# Designing a minibinder against a G39P helicase inhibitor domain protein

The target is a replicative helicase inhibitor G39P N-terminal domain-containing protein from Bacillaceae.

Target sequence: MTLEQVEQILNTINAAYARFEVTDERMVLWTELLQDMDYEKVNYRLKQHIKNNKFPPSIAEISVYEAPKNEHLEKVKQWEREGAERIEREKNRPKPPNPFA

Starting binder sequence: SEALQTFLSLLSSIRNALRTGGATRRQLEILLRMAREARRAVERESHDPRVPARHRRVYKVAVAKGDVKLAADARAIAQ

The two are predicted to dock like this:
């Protein structure tokens, strides 16, 4: 989810709970921890929490757990694999004739 | 902003790779360079008057905290 969506999550909590503050530091931390989660699913869990609980949620209470992904690492691995495939094709490409032979 | 999310996700990717051992040193160095590029973009946006003042402050906090993490990651990668 985006910074704007995290801000909406935090603003919803602030609106529902008087002692929950939206600080700059909180926006950074919650963006870091929620950015790879689905906004609609987290927001749904948040609204259920608000209906059923007197206290603001922890991140854990509204998190949507998915299989770990490291998209940047997988992209880097893919770039290396594609580069290795290109190198292998260069090894198998016929070399141009030596003009001095 | 895409720059902030890219920066934060790259910081998370590097930390996760260091903890799991799922990346080579070269892969970690590429991720670190990508994170530094994203950091530069976030810093530029933190001074852009077209960005809301609240978001500019958040970007500055993210860069400051991210710089601490980048320094620690660079040391860990060097080992």
């Amino acid at each position: 989810m985006t910074l704007e969506q995290v801000e909406q999550i935090l603003n919803t909590i602030n609106a529902a709970y008087a002692r929950f503050e939206v600080t700059d530091e909180r926006m950074v931390l919650w963006t870091e921890l929620l950015q790879d989660m689905d906004y609609e699913k987290v927001n749904y869990r948040l609204k259920q929490h608000i209906k059923n609980n007197k206290f603001p949620p922890s991140i854990a209470e509204i998190s949507v757990y998915e299989a770990p992904k490291n998209e940047h690492l997988e992209k880097v691995k893919q770039w290396e694999r594609e580069g290795a495939e290109r190198i292998e094709r260069e090894k198998n490409r016929p070399k141009p004739p030596n003009p001095f032979a | 902003s895409e720059a902030l999310q890219t920066f934060l996700s790259l910081l998370s990717s590097i930390r996760n790779a260091l903890r799991t051992g799922g990346a080579t040193r070269r892969q970690l160095e590429i991720l670190l360079r990508m994170a530094r590029e994203a950091r530069r973009a976030v810093e530029r946006e933190s001074h852009d008057p077209r960005v809301p003042a609240r978001h500019r402050r958040v970007y500055k906090v993210a860069v400051a905290k991210g710089d601490v993490k980048l320094a620690a990651d660079a040391r860990a990668i060097a080992q």

All structures and effects on binding are computed from a model's assessment of the interface, rather than measured.

Round 1. Q: What does Q27E, in the binder's second helix, do? A: Predicted affinity is about the same, so the starting binder remains the working design. Q27 hydrogen-bonds to target E80 and lies against L73, V76 and K77. Glutamate gives up E80 but forms a salt bridge with K77, apparently an even trade.

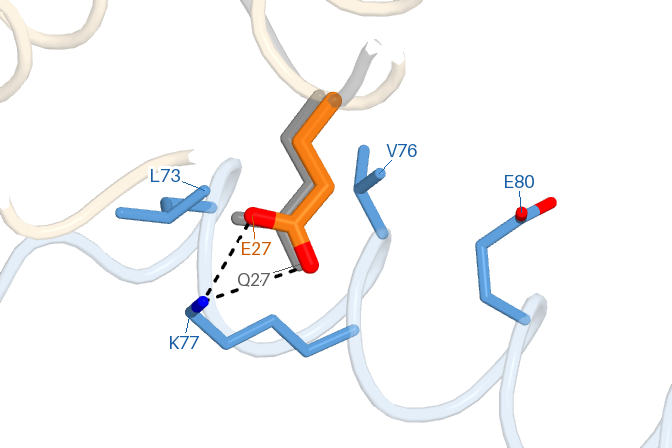
Q27E beside target L73, V76, K77 and E80, with the old side chain gray, the new one orange and target residues blue. Dashes in these pictures mark polar contacts in a single prediction; some don't hold up in repeat predictions, and the text doesn't count them.

Round 2. Q: What happens with K65E in the binder's third helix? A: It brings a predicted gain and enters the working design. Lysine only grazes target E25, and glutamate only grazes E25 and V28. Elsewhere, the backbone of binder Q5 gains a hydrogen bond to target Q35. The faint contacts at position 65 do not explain the result.

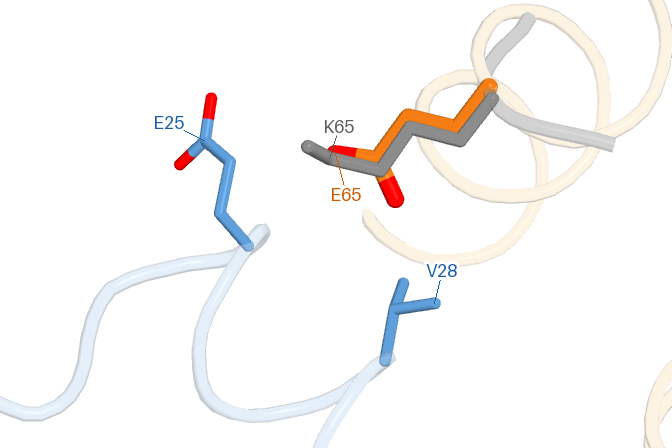
K65E with target E25 and V28.

Round 3. Q: How does S12T, in the binder's first helix, fare? A: It scores level with the working design and is not kept. Serine hardly reaches target E32, whereas threonine hydrogen-bonds to it, and binder Q5 now rests on target T2. Extra contacts need not mean tighter predicted binding.

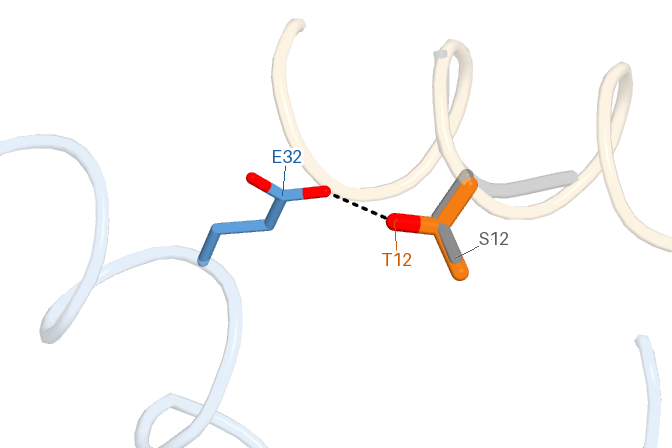
S12T with target E32.

Round 4. Q: What follows from R54Y in the binder's third helix? A: The predicted loss is large, and R54 stays. Arginine forms a salt bridge with target D24 and a hydrogen bond to the backbone of V22. Tyrosine makes neither and leans on target E7, while binder H55 loses its hydrogen bond to E7. The site probably depends on arginine's reach and positive charge.

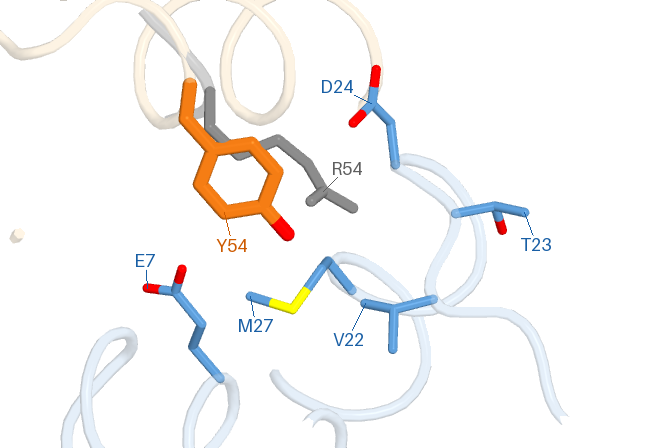
R54Y with target E7, V22, T23, D24 and M27.

Round 5. Q: What do R57Q, V58D and V61K do together in the binder's third helix? A: They score far below the working design and are dropped. Beforehand, R57 forms a salt bridge with target D24, V58 sits against D24 and M27, and V61 against E25 and V28. The variant cannot be placed reliably, so its contacts are unknown. Replacing a positive charge and adding a negative one near D24 could be costly, but no single mutation can be blamed.

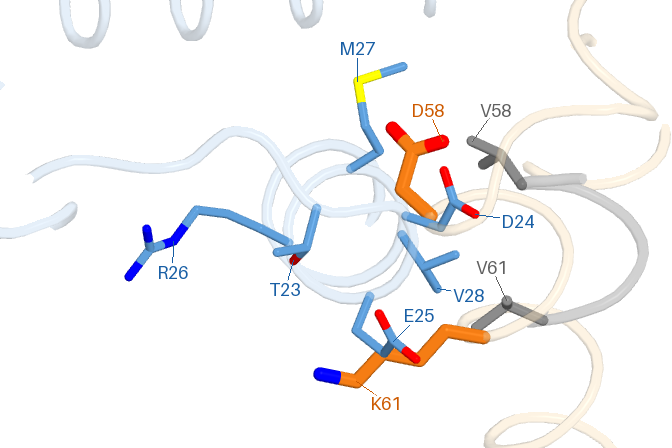
V58D and V61K, overlaid on the earlier design's pose, with target residues T23 through V28.

Round 6. Q: What about A17E in the binder's first helix, with A62M and E65R in its third? A: Predicted affinity is higher, and all three join the working design. A17 only brushes target N70 and L73, while E17 hydrogen-bonds to N70 and packs against L73. M62 extends alanine's contact with target V28 to T31 and E32. R65 replaces glutamate's faint contacts with a salt bridge to target E32. Contacts also shift near the binder's N-terminus, where S1 gains a backbone hydrogen bond to target E4. Each mutation plausibly helps, but their shares cannot be separated.

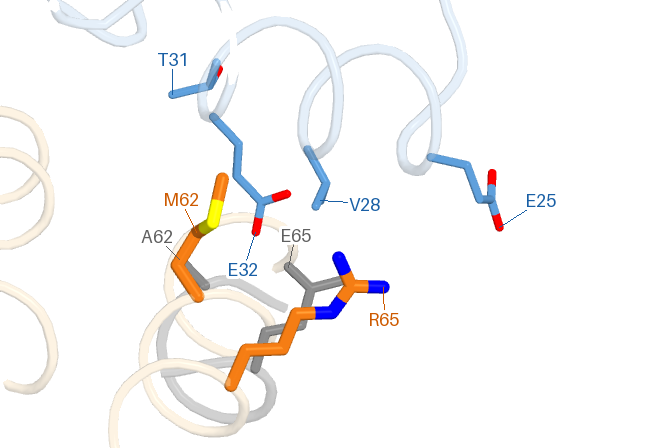
A62M and E65R with target E25, V28, T31 and E32.

Round 7. Q: Does N16D, in the binder's first helix, matter? A: Predicted binding is essentially unchanged, and N16 is retained. Asparagine just skims target N70, and aspartate has no lasting contact, so this position appears peripheral.

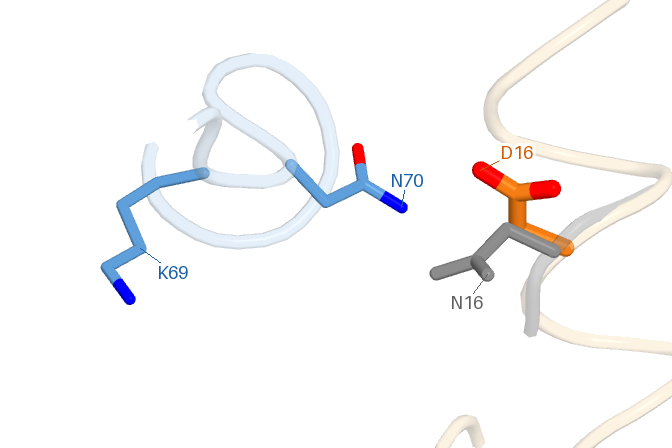
N16D with target K69 and N70.

Round 8. Q: How does M62K, in the binder's third helix, compare? A: It is predicted to diminish binding, so methionine stays. M62 covers target V28, T31 and E32. Lysine still meets V28 and T31, and adds a hydrogen bond to the V28 backbone and a salt bridge to E32, but binder R65 loses its own bridge to E32. The two positive residues may compete for one partner, and this patch may prefer a nonpolar cover.

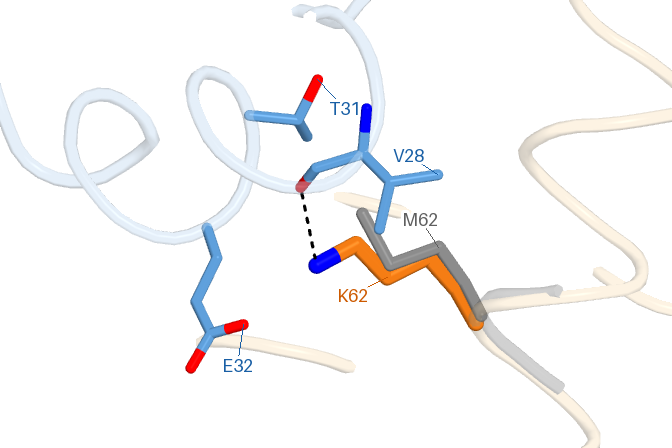
M62K with target V28, T31 and E32.

Round 9. Q: What comes of L31Y in the binder's second helix, with R54N and R65I in its third? A: The combination scores below the working design and is set aside. Y31 leaves leucine's site among target H72, L73 and V76 for E80. N54 hydrogen-bonds to target E7 in place of arginine's links to V22, D24 and M27, and I65 cannot keep the E32 salt bridge. Binder S9 and S13 also lose hydrogen bonds to target H72 and N70. The damage could come from any of the three.

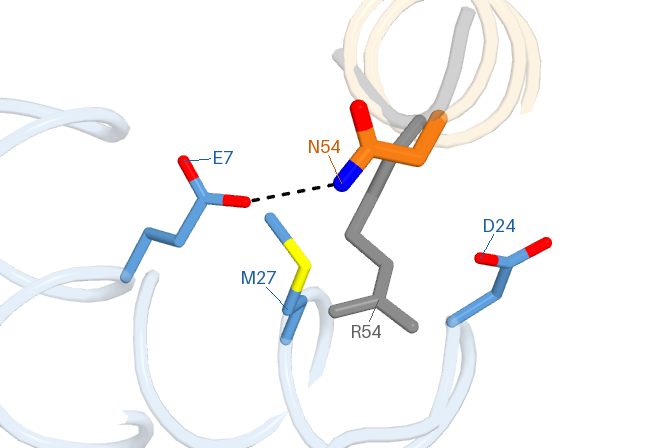
R54N, with the old binder overlaid on the new pose, beside target E7, D24 and M27.

Round 10. Q: What is the effect of H55Y in the binder's third helix? A: There is no clear predicted gain or loss, and H55 remains. Both rings lie against target L3, E4 and E7 and hydrogen-bond to E7, and tyrosine also reaches M27. Elsewhere, binder K69 gains a salt bridge to target E32, while S13 loses its hydrogen bond to N70. Either polar ring seems to serve.

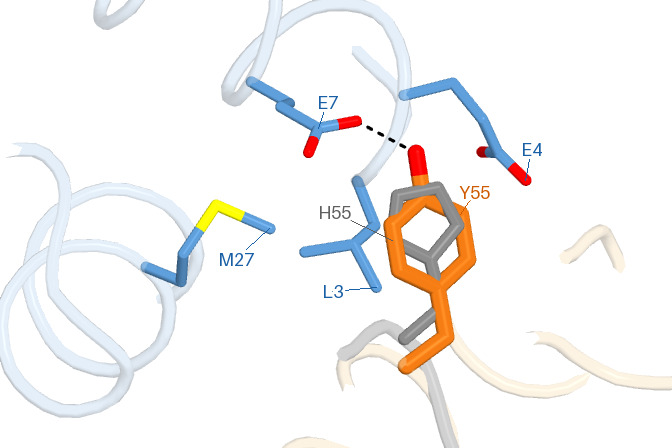
H55Y with target L3, E4, E7 and M27.

Round 11. Q: What happens when A23L, in a binder loop, is combined with R54F and H55Y? A: Predicted affinity is much lower, and none is kept. L23 touches target L73 as alanine does, but binder E17, Q27 and L31 all lose contact with L73, perhaps through crowding. F54 rests on target D24 and M27 without arginine's salt bridge or hydrogen bond. Y55 preserves histidine's contacts and is neutral alone. Round 4 makes the loss of R54 a likely cause, though A23L may contribute.

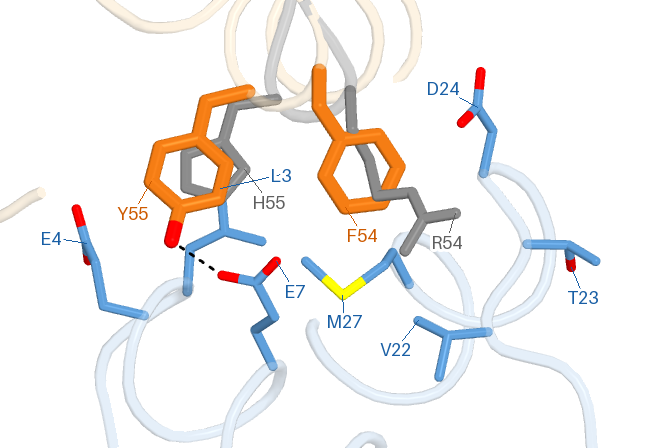
R54F and H55Y with target L3, E4, E7, V22, T23, D24 and M27.

Round 12. Q: How does M62F, in the binder's third helix, fare? A: It is predicted to boost binding and becomes part of the working design. Phenylalanine meets the same target residues as methionine, V28, T31 and E32, while binder V58 loses contact with target M27. The contacts alone do not explain the gain, but a broad, rigid, nonpolar ring may cover this patch better than flexible methionine or charged lysine.

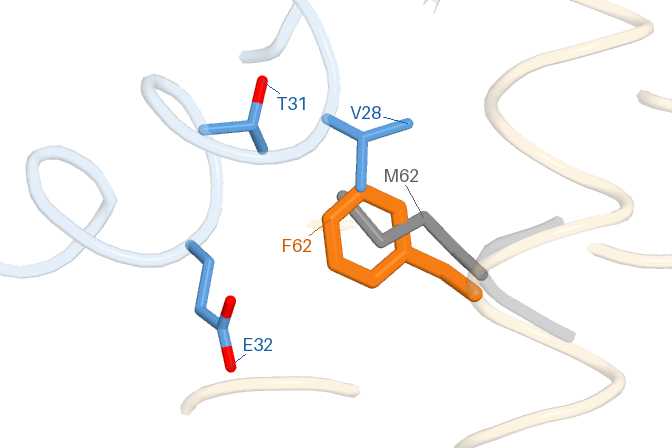
M62F with target V28, T31 and E32.

Round 13. Q: What does the charge reversal E2K do in the binder's first helix? A: The variant scores about even with the working design and is not adopted. Both side chains only graze target T2, so charge probably matters little here.

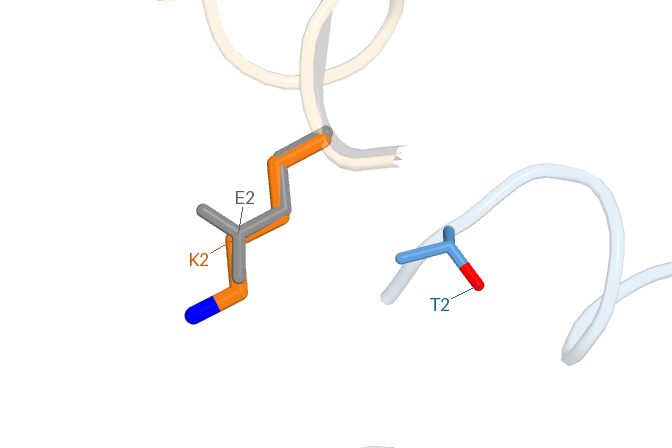
E2K with target T2.

Round 14. Q: What about E2P and L8Q in the binder's first helix, with L31A in its second? A: The result is a predicted loss, and the working design stands. P2 loses glutamate's faint contact with target T2, while Q8 meets Q35 as leucine does. A31 leaves target H72, L73 and V76 for W79. The binder shifts position, and its S9 and L10 lose their contacts with target H72. Removing leucine's bulk may loosen this site, although L31A is not tested alone.

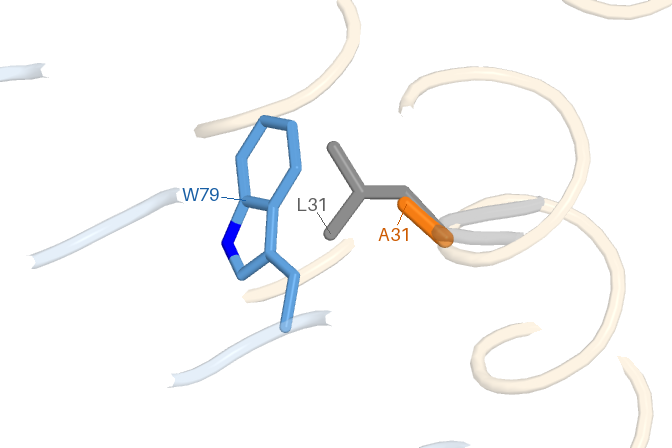
L31A, with the old binder overlaid on the new pose, beside target W79.

Round 15. Q: What follows from V58L in the binder's third helix? A: Predicted affinity holds steady, and valine is kept. V58 touches target L3 and V28, whereas leucine touches L3, D24 and M27. Nearby, binder Y59 gains a hydrogen bond to target E4 and H55 loses contact with L3. Either aliphatic side chain seems to fit.

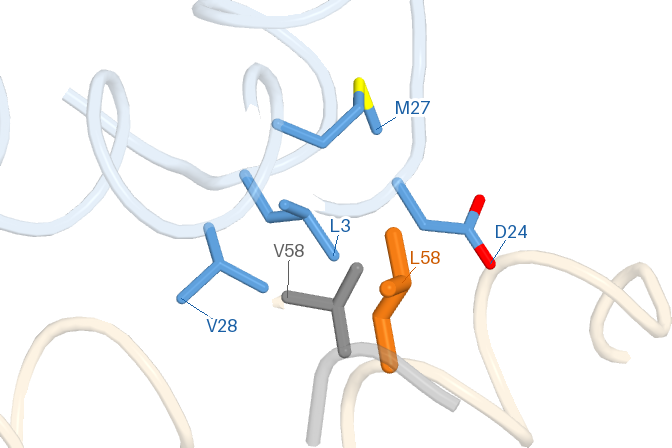
V58L with target L3, D24, M27 and V28.

Round 16. Q: Does S1N, at the binder's N-terminus, matter? A: It makes no appreciable difference to predicted binding and is left out. The S1 backbone hydrogen-bonds to target E4, while N1 merely brushes T2 and E4, suggesting that this bond contributes little.

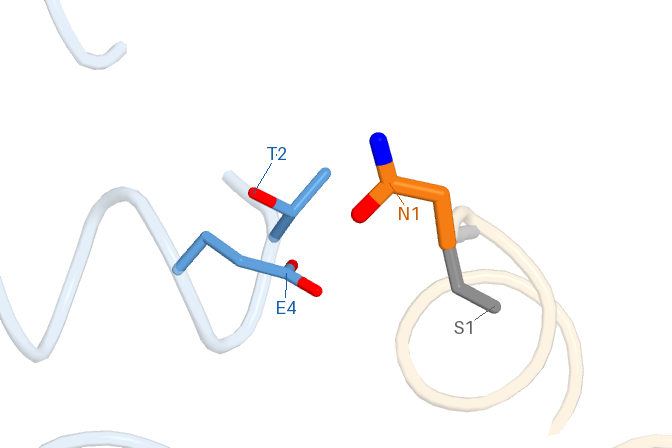
S1N with target T2 and E4.

Round 17. Q: How does Y59M, in the binder's third helix, compare? A: It scores on a par with the working design, which keeps tyrosine. Both residues pack against target L3, and the variant adds a contact from binder L4 to the same residue. A ring appears unnecessary here.

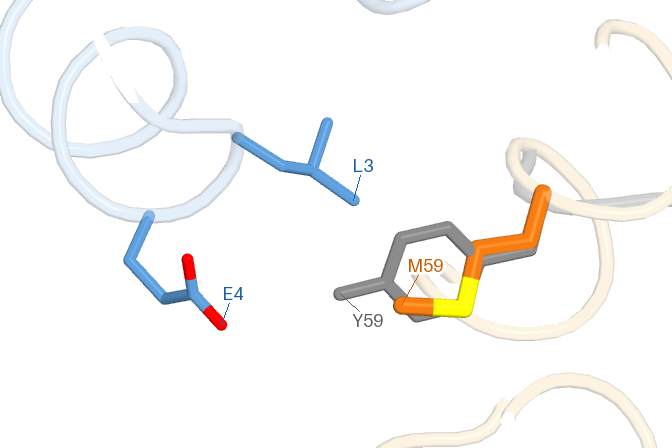
Y59M with target L3 and E4.

The best design overall is the one from round 12. It differs from the start by A17E, A62F and K65R, scores far above it, and has a confidently predicted interface.

Final binder sequence: SEALQTFLSLLSSIRNELRTGGATRRQLEILLRMAREARRAVERESHDPRVPARHRRVYKVFVARGDVKLAADARAIAQ

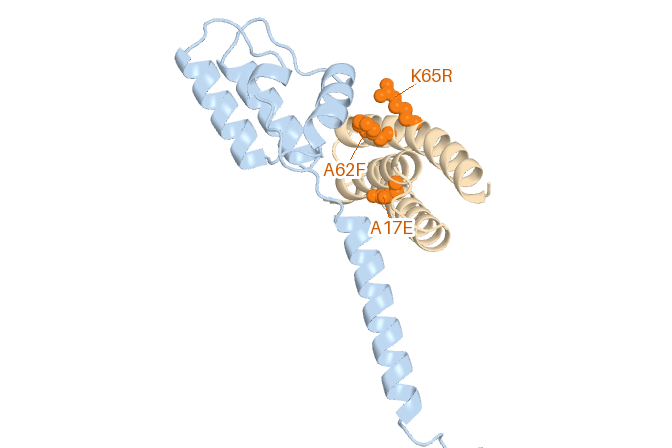
The final complex, with the target pale blue, the binder pale orange and side chains that differ from the start as orange spheres.

The predictions favor a binder that engages two regions of this target. In the first, the binder's third helix lies across target L3, E7 and the stretch from V22 to E32. Arginine at binder position 54 is favored for reaching target D24 and the V22 backbone, and every variant replacing it scores lower. Position 62 favors a large nonpolar side chain over target V28, T31 and E32, with phenylalanine above methionine and methionine above lysine. R57 and R65 pair with target D24 and E32, and V58 and V61 supply nonpolar packing, though the evidence for keeping them comes mainly from combined mutations. Position 55 accepts histidine or tyrosine, 58 valine or leucine, and 59 tyrosine or methionine.

In the second region, binder L10, A23, I30 and L31 cover target H72, L73 and V76, while S9 hydrogen-bonds to H72, and S13 and E17 to N70. Leucine appears preferable at 31, although its replacements are tested only alongside other mutations. Single changes at binder positions 1, 2, 12, 16 and 27 leave predicted affinity about the same.

The predictions argue against replacing R54, putting lysine at 62, or swapping the 57, 58 and 61 group for glutamine, aspartate and lysine. They also caution against judging a mutation by its new hydrogen bonds or salt bridges, which can come at a neighbor's expense.